The surface the nanobody covers on this clostridial FeoA family protein spans helices, neighboring strands and the loops that join them.

Target sequence: MLLSMVSLGEIKKIKELRGKDSVKSHLQSLGFLPGEKIEVISENPSGIILLIKSTKIAINKAMANKIVVE

Starting nanobody: QVQLVETGGGLVQPGGSLRLSCTASGYTGRVVFLNWVRQAPGKGLEWLSGIDVRSGSTFYVDSVKGRFTISRDNAKNTLYLQMNSLQPDDTAVYFCAREVADEGFFIQRVYWGQGTQVTVSS

All structures and outcomes here reflect a computer model's reading of the interface, and none comes from an experiment. Residues are numbered sequentially along each chain, not by an antibody scheme. The starting nanobody, which has no reliable placement on the target, is the first lead.

## Trial 1: position 108

Changing Q to S at position 108, in CDR3, is predicted to strengthen binding greatly. The nanobody now takes a definite position, with S108 hydrogen-bonded backbone to backbone with target A58. That bond uses no side chain, so it does not itself explain the gain. This variant becomes the current lead.

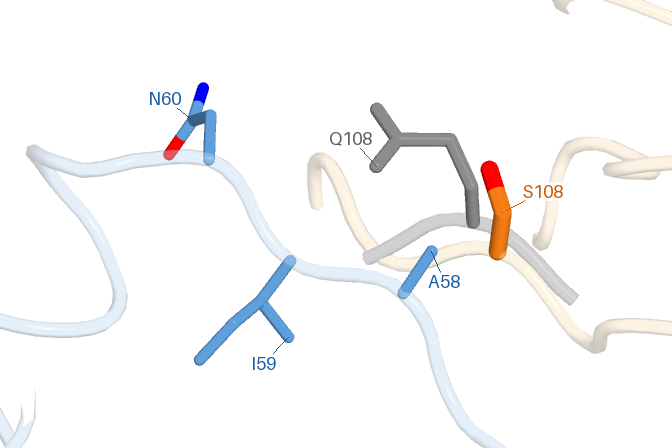
Q to S at position 108 beside target A58, I59 and N60, with the old side chain gray, the new one orange and target residues blue. Throughout, dashed lines are the polar contacts of just the one model drawn; the description keeps to bonds found in a majority of the models.

## Trial 2: positions 35 and 110

Together, N to Q at position 35 (CDR1) and V to G at position 110 (CDR3) are predicted to weaken binding sharply. In the current lead, N35 hydrogen-bonds to target N44, while V110 rests against target I49, K56, I57 and A58. The variant cannot be placed reliably. Glutamine may be too long, or glycine may leave a nonpolar gap.

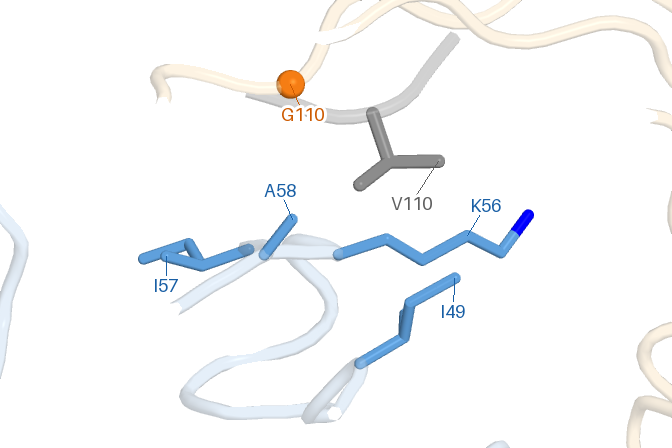
V to G at position 110, with target I49, K56, I57 and A58.

## Trial 3: positions 59 and 108

F to M at position 59 (CDR2), with S to L at position 108, is predicted to weaken binding greatly. No clear binding mode remains. Methionine lacks the flat ring that F59 lays against target P45, and leucine adds nonpolar bulk near target A58. Either could be responsible.

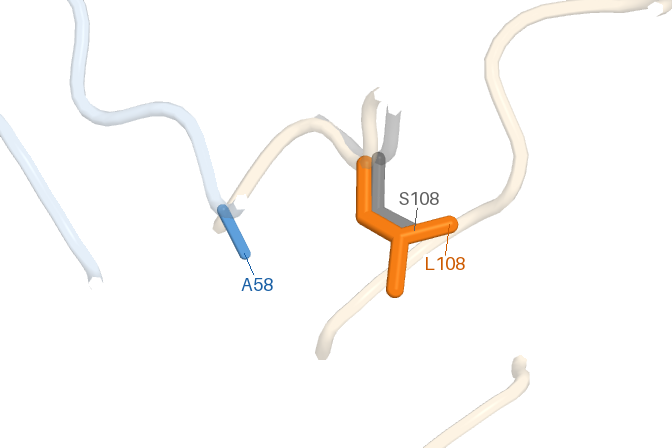
S to L at position 108, with target A58.

## Trial 4: positions 108 and 110

Combining S to L at position 108 with V to A at position 110 gives much weaker predicted binding, and the placement becomes uncertain. In the current lead, these residues make backbone hydrogen bonds to target A58 and K56, respectively. Alanine may provide too little packing to support that pairing, though leucine's effect cannot be separated.

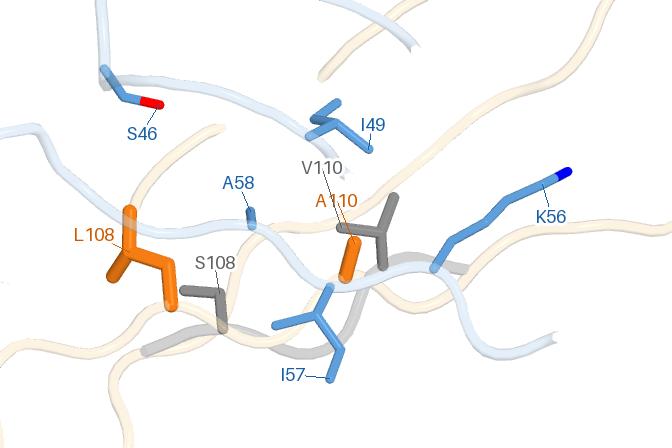
V to A at position 110 and S to L at position 108, with target S46, I49, K56, I57 and A58.

## Trial 5: position 33

In CDR1, F to H at position 33 is predicted to weaken binding severely. F33 covers the target loop at N44, P45 and S46, whereas the histidine variant finds no convincing fit. A smaller, more polar ring probably covers this loop less well.

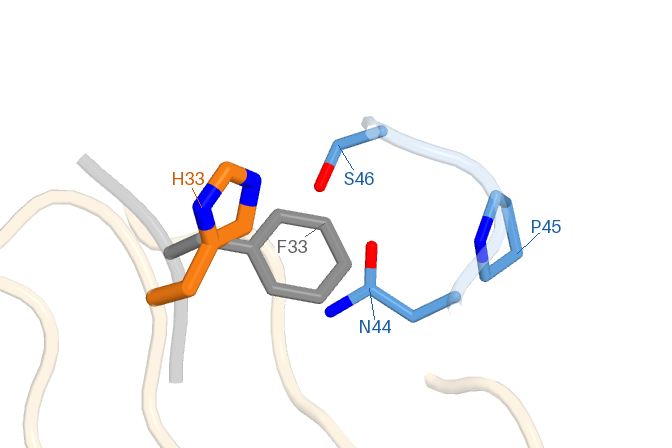
F to H at position 33, with target N44, P45 and S46.

## Trial 6: position 99

E to Q at position 99, in CDR3, is predicted to strengthen binding. Both residues hydrogen-bond to target N44 and S46 and lie against A58, so the contacts alone do not explain the difference. A neutral amide may be less costly to bury than a charged carboxylate. Q99 joins the current lead.

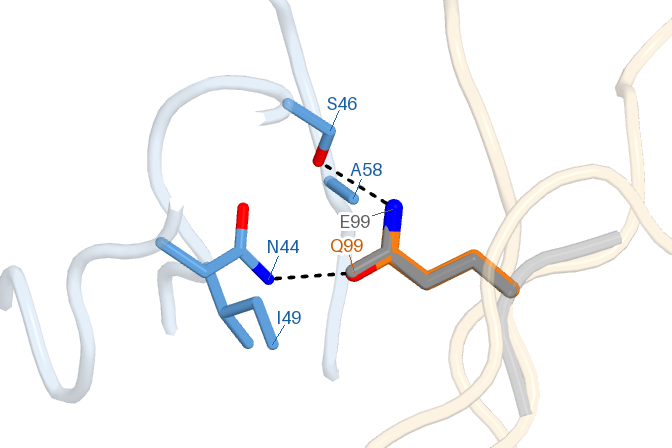
E to Q at position 99, with target N44, S46, I49 and A58.

## Trial 7: positions 103 and 108

Two CDR3 changes, E to G at position 103 and S to Q at position 108, are together predicted to strengthen binding, and both are kept. Position 103 has no consistent contact before or after, and Q108 retains the backbone bond to target A58. Elsewhere, binder D102 gains a backbone hydrogen bond to target H26, while binder I107 loses its packing against target L30. Glycine may let the loop settle differently. The starting glutamine at 108 is evidently acceptable in this new setting.

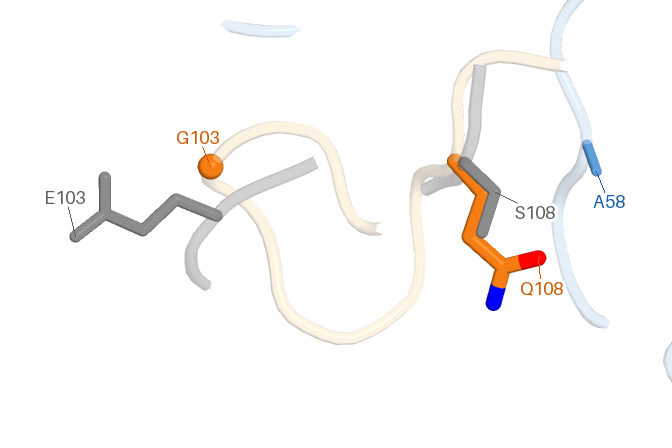
S to Q at position 108 and E to G at position 103, with target A58.

## Trial 8: positions 35 and 102

With N to Y at position 35 and D to F at position 102, predicted binding weakens greatly. The old residues hydrogen-bond to target N44 and H26, respectively, and the variant has no dependable placement. Large rings may fit poorly at one or both of these polar contacts.

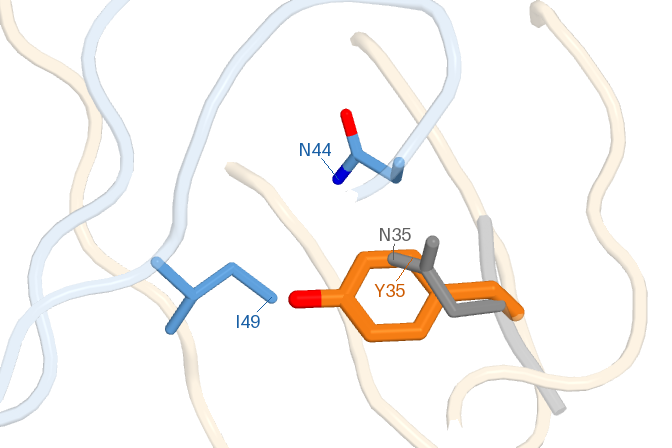
N to Y at position 35, with target N44 and I49.

## Trial 9: positions 107 and 110

I to Y at position 107, paired with V to E at position 110, is predicted to weaken binding sharply. I107 normally nestles against target H26, L27 and M63, and V110 against the target strands, but the arrangement is now unresolved. Tyrosine may crowd the helices, and glutamate would bring a charge beside target I49 and I57.

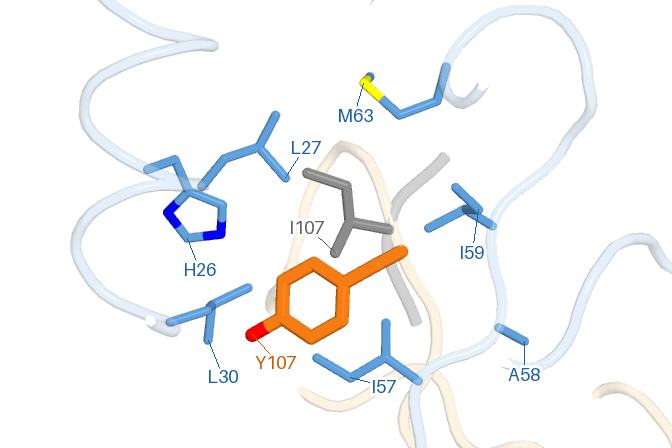
I to Y at position 107, with target H26, L27, L30, I57, A58, I59 and M63.

## Trial 10: position 99

Changing Q to M at position 99 is predicted to weaken binding greatly, leaving no well-defined complex. Methionine is similar in length but lacks the amide, which suggests that the hydrogen bonds to target N44 and S46 matter beyond simply filling space.

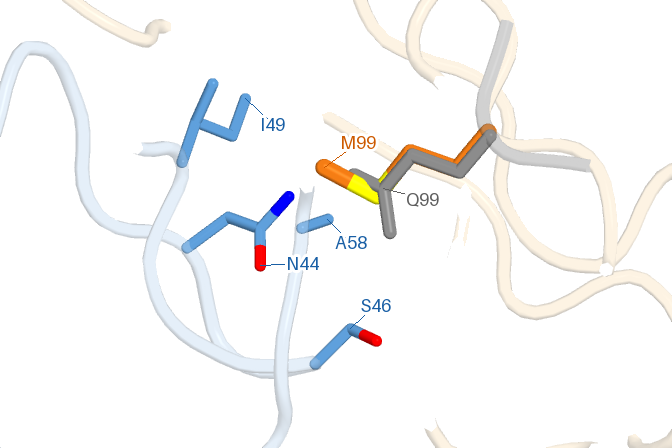
Q to M at position 99, with target N44, S46, I49 and A58.

## Trial 11: position 109

R to K at position 109 leaves predicted binding about the same. Arginine only grazes target L30, T55, K56 and I57, and lysine brushes all of these but T55. Such a loose contact seems to accept either positive side chain. The current lead keeps R109.

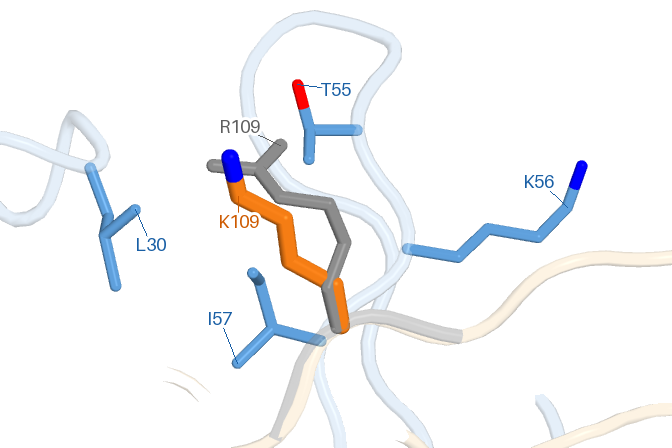
R to K at position 109, with target L30, T55, K56 and I57.

## Trial 12: position 106

F to S at position 106 is predicted to strengthen binding. Where phenylalanine leans on target N60, serine forms a hydrogen bond with it. A small hydroxyl plausibly suits this polar loop residue better than a large hydrophobic ring. S106 is carried forward.

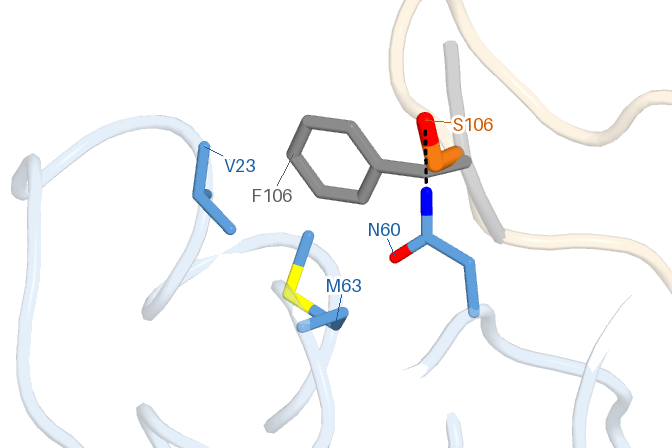
F to S at position 106, with target V23, N60 and M63.

## Trial 13: position 99

After Q to Y at position 99, predicted binding is far weaker, and the nanobody's position is uncertain. Tyrosine can form hydrogen bonds, but its long, rigid ring probably cannot reproduce glutamine's fit against target N44, S46 and A58.

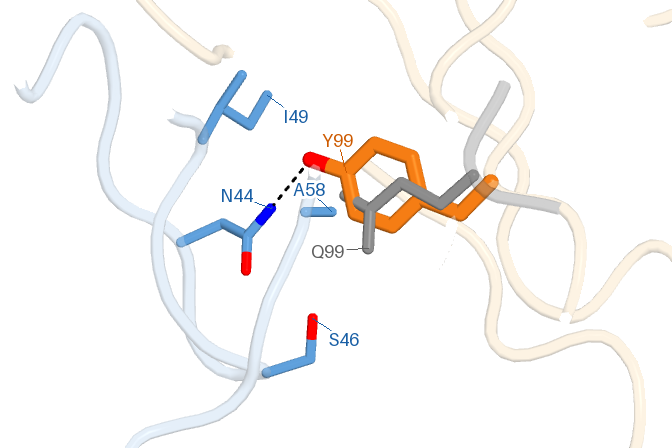
Q to Y at position 99, with target N44, S46, I49 and A58.

## Trial 14: position 102

D to T at position 102 makes little difference to predicted binding. Threonine keeps a hydrogen bond to target H26 but loses the backbone one, while binder R109 settles against target T55. A negative charge appears unnecessary here. D102 stays in the current lead.

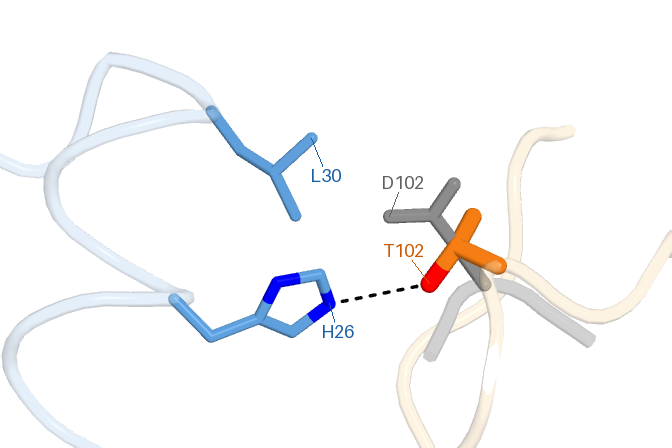
D to T at position 102, with target H26 and L30.

## Trial 15: positions 99 and 105

Q to I at position 99 and F to S at position 105 are jointly predicted to weaken binding severely, and no credible fit emerges. Isoleucine's side chain cannot hydrogen-bond to target N44 or S46, and serine removes the ring covering target S22, V23 and H26. Both losses may contribute.

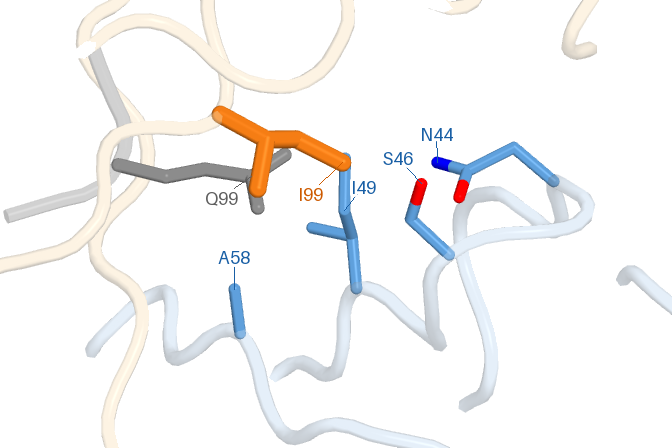
Q to I at position 99, with target N44, S46, I49 and A58.

## Trial 16: positions 102 and 105

D to Q at position 102, with F to H at position 105, is predicted to weaken binding. Q102 only skims target H26, without aspartate's hydrogen bonds, and H105 makes no lasting contact with the helix that F105 covers. Binder R109 gains packing against target T55, apparently too little to compensate.

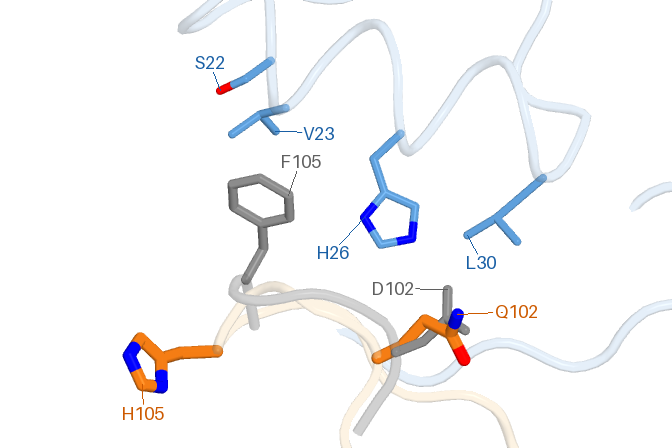
D to Q at position 102 and F to H at position 105, with target S22, V23, H26 and L30.

## Trial 17: positions 103 and 105

Pairing G to N at position 103 with F to R at position 105 is predicted to weaken binding. N103 meets target H26 more fully than glycine does, but R105 has no stable contact, and binder D102 loses its backbone bond to that histidine. Lost ring packing, an altered loop shape or both may be the cause.

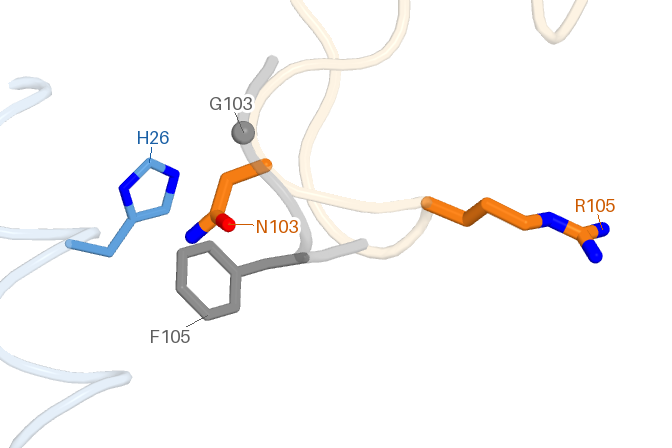
F to R at position 105 and G to N at position 103, with target H26 and the old binder overlaid on the new pose.

## Trial 18: position 107

On its own, I to E at position 107 is predicted to weaken binding greatly. Isoleucine sits against target H26, L27 and M63, while the glutamate variant has no trustworthy placement. Burying a charge in this largely nonpolar patch is probably costly.

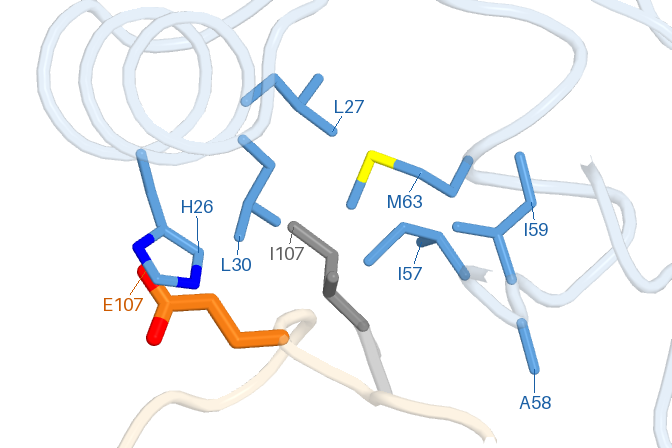
I to E at position 107, overlaid on the earlier design's pose, with target H26, L27, L30, I57, A58, I59 and M63.

## Trial 19: position 106

With S to Q at position 106, predicted binding is essentially unchanged. Glutamine trades the hydrogen bond to target N60 for packing against M63, and binder D102 gains packing against target H26. These effects may roughly cancel, and S106 remains.

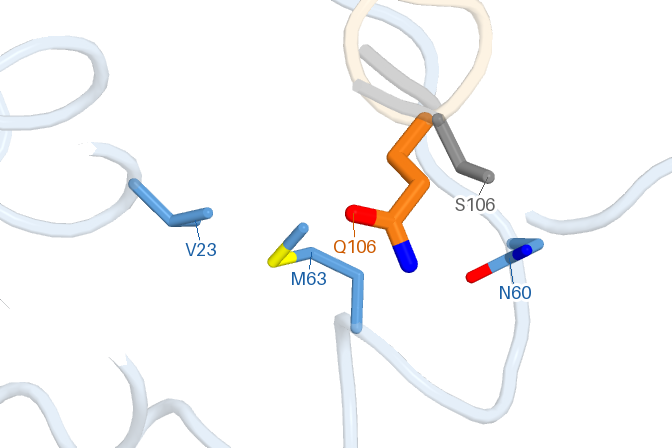
S to Q at position 106, with target V23, N60 and M63.

## The resulting design

The best design overall comes from trial 12: QVQLVETGGGLVQPGGSLRLSCTASGYTGRVVFLNWVRQAPGKGLEWLSGIDVRSGSTFYVDSVKGRFTISRDNAKNTLYLQMNSLQPDDTAVYFCARQVADGGFSIQRVYWGQGTQVTVSS

It differs from the start by E to Q at position 99, E to G at position 103 and F to S at position 106. Its interface is modelled with confidence, and its predicted binding is far stronger.

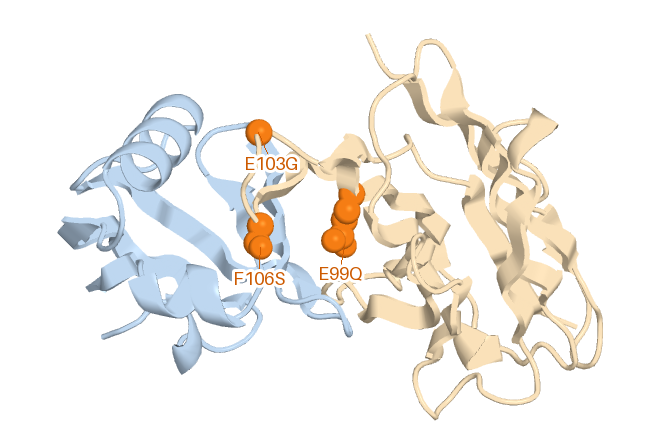
The whole final complex, with the target pale blue, the binder pale orange and side chains that differ from the start as orange spheres.

## What this target wants

At the target's N44 to S46 loop, the predictions favor aromatic cover from binder F33, W47 and F59, with hydrogen bonds from the amides N35 and Q99. Along the target strands, they favor backbone pairing through binder positions 108 and 110, with nonpolar packing from V110 and framework L45 and W112. Against the target helices, they favor hydrophobic F105 and I107, accompanied in CDR3 by a short polar residue at 102, a polar one at 106 and possibly glycine at 103.

The predictions disfavor histidine at binder position 33, a negative charge at 99 or 107, and methionine or tyrosine at 99. They also argue against replacing N35, F105 or V110, or placing leucine at 108, although that evidence comes only from paired changes.